Client: My target is a bacterial GAF domain-containing protein, possibly just one domain of it, and my binder is a nanobody.

Target sequence: MVKRYQDLLEIARLVSWCMNRDHLIKTCLDHINQRLGKRARYLLMEGDELKLHCWVGRYECPIEQVPVHKESIVWRIVEKGEPLNLTDPIEGYQHTLAEGVKIKSIIPLRYVDSLTQEEIRVGALIVDSGKQGVPISAEDFEYLKVIGELIGAAVGKAELSEQLIESYRKKEAMVKQTTDAFRNRITIIGTISRRIVRLAKDPALVQDAEILHQEIELLESHLERFEKYREI

Starting nanobody: QVQLVESGGGLVQAGGTLKLSCAASGSTSGLNYYAWYRQAPGKQRELVASILTGFPPYYADSVKGRFTISKDNAENTLYLRMNSLKPEDTAVYYCKAQNVTSDDSRAYWGQGTQVTVSS

A model of the two together, with the target as the first chain:
């Protein structure tokens, strides 16, 4: 009991501090293996497919290339969004492992997009005892459900952080491009304005060119303020 | 604590239709897996169709498209509608109910009902 709360606290701190979701997910799988003595797999939703992303424990079959059929229990749980703890084998439904493991916990993983309020399904956590077939207890299943929520939160946080960083970089690049383009045009106009003042013989034209030069100097000042202080 | 009673079997000609019923009584509130099995003479019992609560039904390949499993929650009764019956469908049909998500998982079986399909 106490060690489980300490595990969950460590994971929650990682969600808060760590931007590397793969590290957090592997840590969660390691805790499941150490605390429960169980094997665990994390399946990632990529487009319309569930793919093995990482795991802990020993498997007697190649697991990286095992497809997750849309008729499988795992797929159906991800669609429903409700965890399932199978404590006895059932017949008639496809399972994801060639070694025929039928007793397992299946935890769908999700987060809520804070902008759209939509649930985003990111995959599934699958936990089993292997061929020993030892069921996962109700208490262990509740622990796994909490871990699943923390993984979902970590993925959601990582997605938002990446989007914010990319948006910031895009905006800074846009500011630089825009100010460089304007500075180039101001320089050309300023050169032409000064030539007109120097060469013009018509007093009205010279006066107009001087006013234009003053407006160019004002634009240069505004552009400099914008670059420095984001003020216009 | 749970009793399952099958009914609706009988003799039918090939191409005919039967509807099997399995009435459940007792402490049924935790049951979430329901199935029909059959056992022909000299053969092992085989799964015909199953329902896991909240999931689409499963059908064995030999009966897919011909048989329909359903459950009436109000009547606490499992059904198997069998269309286009073949002599190969002749068997004793058994219903099964179980809580497959409980720490105390116990399967319940009915006594069976005979289905005989004549050519």
């Amino acid at each position: 009991m106490v060690k489980r709360y300490q595990d969950l606290l460590e994971i929650a701190r990682l969600v808060s501090w760590c931007m590397n979701r793969d590290h957090l997910i592997k840590t969660c799988l390691d805790h499941i293996n150490q605390r429960l003595g169980k094997r665990a797999r994390y399946l990632l939703m990529e487009g319309d497919e569930l793919k093995l992303h990482c795991w802990v424990g020993r498997y007697e079959c190649p697991i990286e290339q095992v497809p997750v059929h849309k008729e499988s229990i795992v797929w159906r749980i991800v669609e429903k969004g409700e965890p399932l703890n199978l404590t006895d084998p059932i017949e008639g439904y496809q399972h994801t492992l060639a070694e025929g493991v039928k007793i397992k916990s299946i935890i769908p993983l999700r987060y809520v997009d804070s902008l759209t309020q939509e649930e985003i399904r990111v995959g599934a956590l699958i936990v089993d005892s292997g061929k020993q077939g030892v069921p996962i207890s109700a208490e262990d299943f509740e622990y796994l459900k909490v871990i699943g929520e923390l993984i979902g939160a970590a993925v959601g946080k990582a997605e938002l952080s990446e989007q914010l960083i990319e948006s910031y970089r895009k905006k800074e690049a846009m500011v630089k491009q825009t100010t460089d383009a304007f500075r180039n045009r101001i320089t050309i106009i300023g050169t032409i304005s000064r030539r007109i003042v120097r060469l013009a013989k018509d007093p009205a034209l010279v006066q107009d060119a001087e006013i234009l030069h003053q407006e160019i100097e004002l634009l240069e000042s505004h552009l400099e303020r914008f670059e420095k202080y984001r003020e216009i | 604590q749970v009793q399952l009673v099958e009914s609706g079997g009988g003799l039918v000609q090939a191409g005919g239709t039967l509807k099997l019923s399995c009435a459940a009584s007792g402490s049924t509130s935790g049951l979430n897996y329901y199935a029909w099995y059959r056992q022909a003479p000299g053969k092992q019992r085989e799964l015909v169709a199953s329902i896991l609560t909240g999931f689409p039904p499963y059908y064995a390949d030999s009966v897919k498209g011909r048989f329909t499993i359903s459950k009436d929650n109000a009547e606490n009764t499992l059904y198997l509608r069998m269309n286009s019956l073949k002599p190969e469908d002749t068997a004793v049909y058994y219903c099964k109910a179980q809580n497959v998500t409980s720490d105390d998982s116990r399967a319940y079986w009915g006594q069976g009902t005979q289905v005989t399909v004549s050519s």

How does this design sit on the target?

Consultant: The structures and outcomes here all come from computational models, with no experimental test behind them. Numbering runs sequentially along each chain and follows no antibody scheme.

The nanobody covers a target loop running from Thr87 to Tyr93, plus a neighboring strand and helix. In its CDR3, Val100 and Ser102 make backbone hydrogen bonds to target Thr87, Gln98 and Ser105 bond to target Asp88, and Thr101 rests on target Asn85. Binder Tyr33, Tyr37 and Leu47 gather around target Glu91. In CDR2, Leu52, Phe55, Pro56 and Tyr58 meet target Tyr93, with Phe55 also reaching the target helix at Arg76 and Ile77.

Client: What does p.Ser102Leu do in CDR3?

Consultant: The predicted effect is strongly negative. Ser102 bonds to target Thr87 through its backbone, which leucine could also do in principle, yet the variant cannot be placed reliably on the target. A hydrophobic side chain may be unwelcome at this spot. The starting design remains the current lead.

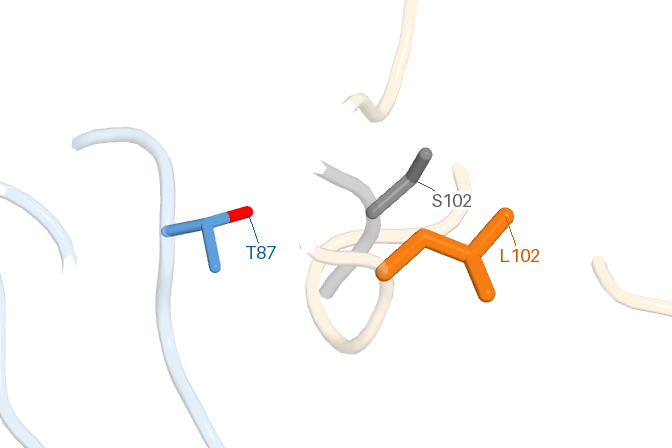
The p.Ser102Leu substitution beside target Thr87, with the old side chain in gray, the new one in orange and the target in blue. Here and below, any dashes link polar atoms that lie close in one sampled model; the text counts only contacts that most of the models share.

Client: And p.Tyr58Pro, in CDR2?

Consultant: The modelled interface improves, and this variant becomes the current lead. Proline lies against target Gly92 and Tyr93 just as tyrosine does, so those contacts do not need an aromatic ring. Binder Tyr37 also gains packing against target Glu91. Proline restricts the backbone and may steady this end of CDR2.

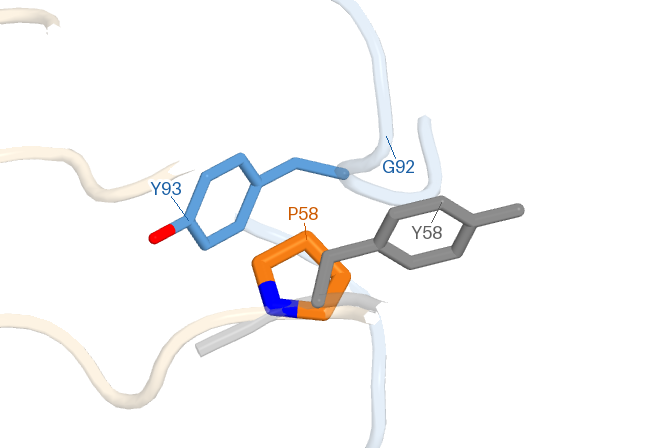
The p.Tyr58Pro substitution with target Gly92 and Tyr93.

Client: How does p.Tyr33Arg fare in CDR1?

Consultant: It is a large predicted loss. Tyr33 leans on target Ile90 and hydrogen-bonds to the backbone of Glu91, whereas the arginine variant has no dependable binding arrangement. A flexible, charged chain is probably a poor substitute for a ring that covers a hydrophobic residue while holding a hydroxyl in place.

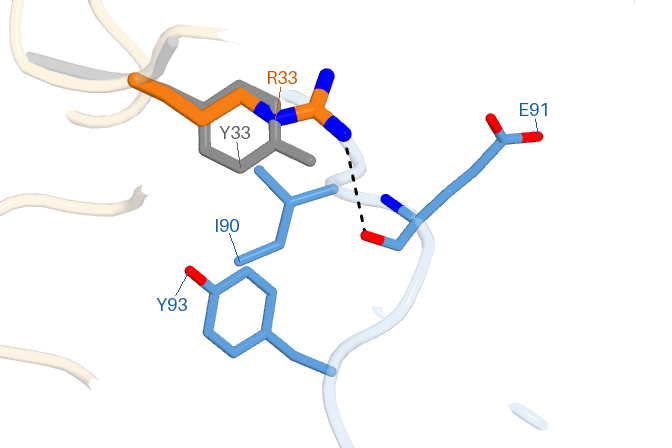
The p.Tyr33Arg substitution with target Ile90, Glu91 and Tyr93.

Client: What about p.Leu52Val in CDR2?

Consultant: That is expected to hurt badly. Leu52 sits against target Tyr93 and bonds to it through the binder backbone. Valine keeps both interactions and also touches target Ile90, so the contacts do not explain the loss. Its shorter shape, branched close to the backbone, may fit less well.

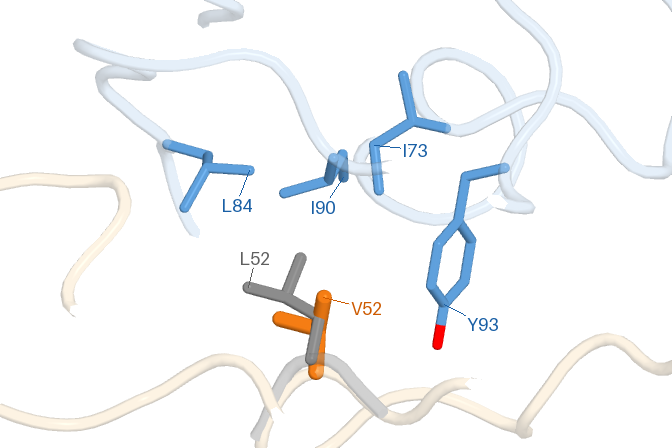
The p.Leu52Val substitution with target Ile73, Leu84, Ile90 and Tyr93.

Client: And p.Leu52Asn at the same position?

Consultant: It is computed to be highly unfavorable. Where leucine nestles against target Tyr93, asparagine leaves the nanobody's placement uncertain. Asparagine resembles leucine in outline but is polar. Taken with valine, this suggests that the position needs both leucine's reach and its hydrophobic character.

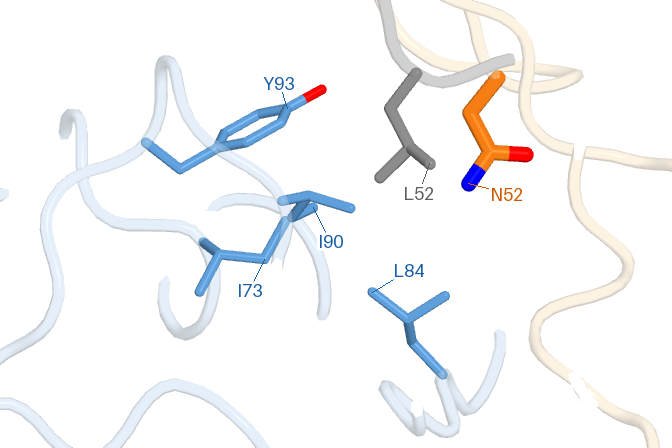
The p.Leu52Asn substitution with target Ile73, Leu84, Ile90 and Tyr93.

Client: What happens with p.Ser105Asp in CDR3?

Consultant: The modelled interface deteriorates. Serine lies against target Asp88 and hydrogen-bonds to it, while aspartate only grazes it. Binder Thr101 also loses its contact with target Asn85. Repulsion between the two carboxylates plausibly shifts CDR3. Ser105 stays.

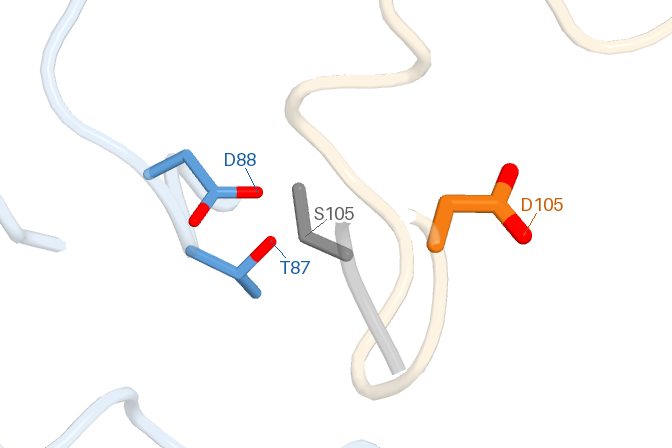
The p.Ser105Asp substitution with target Thr87 and Asp88.

Client: How about p.Ser102Arg?

Consultant: This is a predicted gain, and Arg102 joins Pro58 in the current lead. The backbone bond to target Thr87 persists. Binder Asp103 now meets target Pro135, while binder Ser105 gives up both its hydrogen bond and its packing with target Asp88. A positive charge may suit the nearby acidic loop, but no salt bridge from the arginine appears, so that remains an inference.

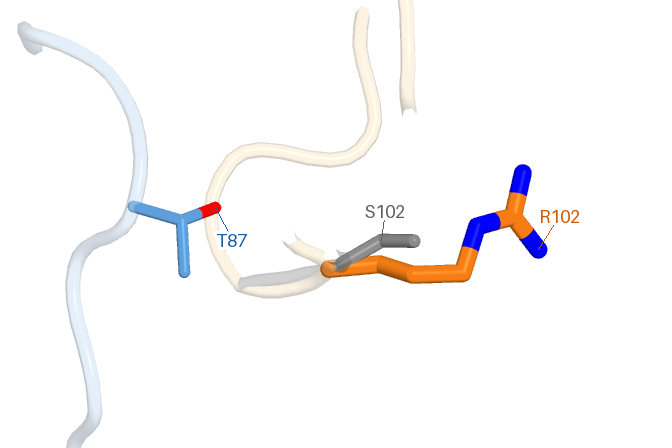
The p.Ser102Arg substitution with target Thr87.

Client: What does p.Ser50Glu do in CDR2?

Consultant: Its predicted effect is negative. In the current lead, Ser50 hydrogen-bonds to the backbone of target Glu91. Glutamate bonds instead to the backbone of target Gly92 and Tyr93 and presses against Tyr93, but binder Tyr33 and Tyr37 lose their hydrogen bonds to Glu91. The longer side chain seems to make its new contacts at the expense of a more valuable network.

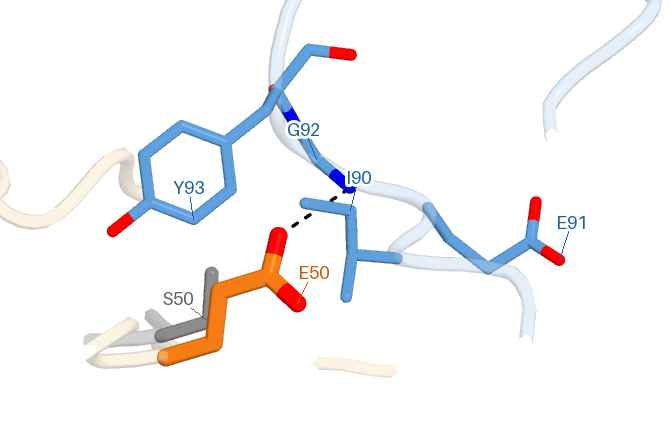
The p.Ser50Glu substitution with target Ile90, Glu91, Gly92 and Tyr93.

Client: And p.Tyr33Asn in CDR1?

Consultant: It is expected to hurt. In the current lead, Tyr33 touches target Ile90 and Tyr93 and bonds to the Glu91 backbone. Asparagine retains only the Ile90 contact, probably because it is too short to span the rest. Tyrosine is kept.

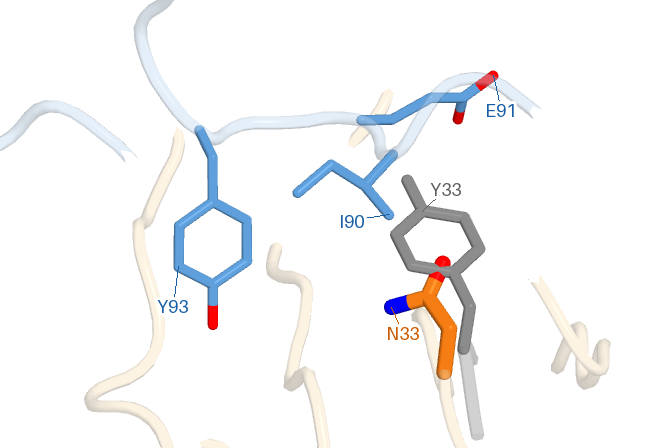
The p.Tyr33Asn substitution with target Ile90, Glu91 and Tyr93.

Client: What is the prediction for p.Pro57Asn in CDR2?

Consultant: The modelled interface deteriorates sharply. Pro57 only brushes target Tyr93, and asparagine makes no lasting contact with the target. However, binder Phe55 loses its packing against Tyr93. The proline may therefore work indirectly, shaping the loop so that its neighbors reach the target.

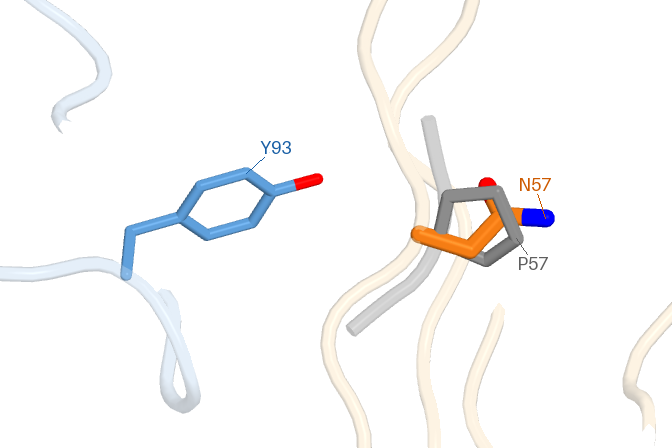
The p.Pro57Asn substitution with target Tyr93.

Client: What about p.Phe55Tyr in the same loop?

Consultant: It is computed to be favorable, so the current lead now carries Tyr55 alongside Pro58 and Arg102. Like the phenylalanine it replaces, tyrosine lies against target Ile73, Arg76, Ile77 and Lys80 in the helix, as well as Tyr93. These unchanged contacts do not explain the gain, though a hydroxyl might suit the polar surroundings of Arg76 and Lys80.

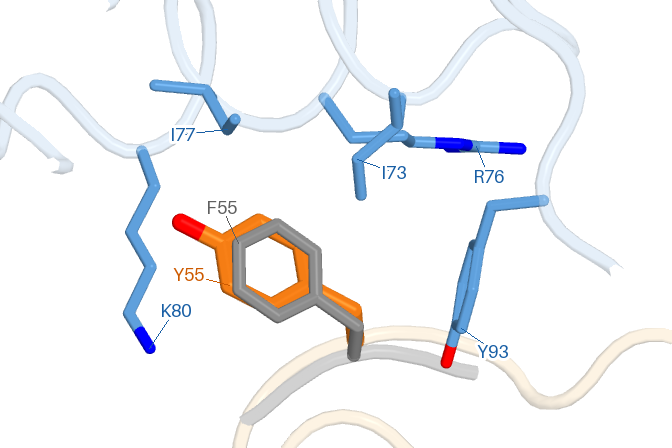
The p.Phe55Tyr substitution with target Ile73, Arg76, Ile77, Lys80 and Tyr93.

Client: How does p.Ser50Arg compare with that lead?

Consultant: The predicted loss is large. Serine bonds to the backbone of target Glu91, but with arginine no trustworthy complex emerges. Although its charge complements Glu91, arginine is probably too bulky for a position so close to the target backbone.

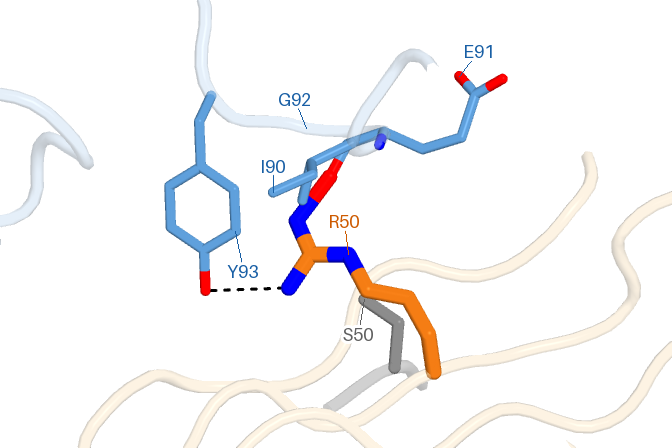
The p.Ser50Arg substitution with target Ile90, Glu91, Gly92 and Tyr93.

Client: And p.Arg102Phe in CDR3?

Consultant: That is computed to be very unfavorable. Arg102 holds the backbone bond to target Thr87, while the phenylalanine variant cannot be positioned with any certainty. Leucine and phenylalanine both fare poorly where serine and arginine are accepted, which points to a need for polarity more than a limit on size.

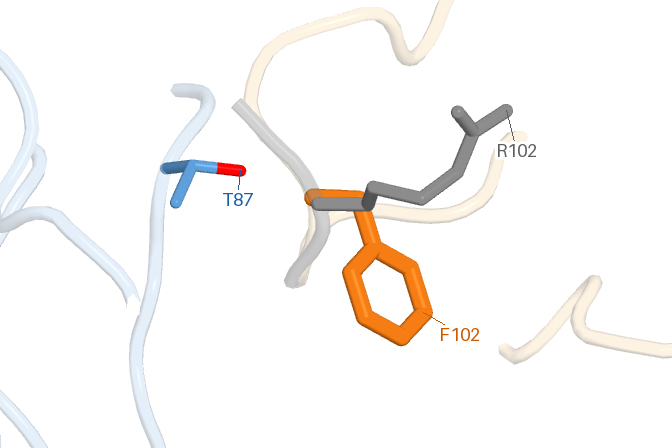
The p.Arg102Phe substitution with target Thr87.

Client: What does p.Ser50Asp do?

Consultant: It is expected to hurt severely. The prediction settles on no reliable placement, so there are no new contacts to interpret. Aspartate cannot donate a hydrogen bond to the target Glu91 backbone as serine can, and it brings negative charge near that acidic residue. With glutamate and arginine also unfavorable, a small, neutral side chain appears to fit best.

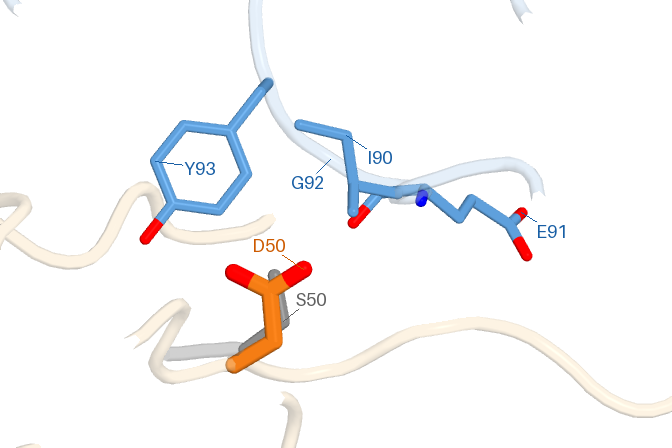
The p.Ser50Asp variant laid onto the earlier design's pose, with target Ile90, Glu91, Gly92 and Tyr93.

Client: Which design comes out best overall?

Consultant: The one carrying p.Phe55Tyr + p.Tyr58Pro + p.Ser102Arg. It shows a large predicted gain over the start, and its interface is modelled with confidence.

Final nanobody: QVQLVESGGGLVQAGGTLKLSCAASGSTSGLNYYAWYRQAPGKQRELVASILTGYPPPYADSVKGRFTISKDNAENTLYLRMNSLKPEDTAVYYCKAQNVTRDDSRAYWGQGTQVTVSS

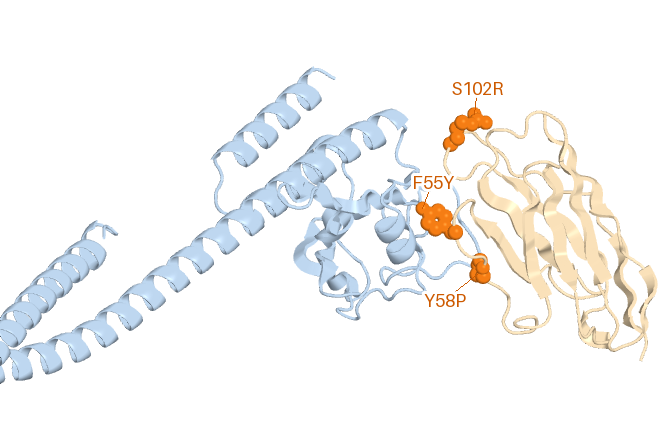
The whole final complex, with the target in pale blue, the binder in pale orange and the side chains changed by p.Phe55Tyr + p.Tyr58Pro + p.Ser102Arg as orange spheres.

Client: So what does this target want from a binder?

Consultant: The predictions favor a close fit around target Ile90 through Tyr93. On the binder, that means tyrosine at 33 and a small serine at 50 to bond to the Glu91 backbone, supported by framework Tyr37 and Leu47. Around target Tyr93, they favor a CDR2 with leucine at 52 and prolines at 56 to 58, plus tyrosine at 55 to bridge to the helix.

In CDR3, the favored design holds target Thr87 and Asp88 through Gln98 and the backbones of Val100 and Arg102, flanked by Thr101 on the target strand and Asp103 on target Pro135. Position 102 appears to need a polar side chain, with arginine the best of those tried.

The predictions argue against large hydrophobic residues at binder position 102, larger charged residues at 50, and aspartate at 105 near target Asp88. They also favor keeping Tyr33, Leu52 and Pro57, even though that proline makes almost no contact of its own.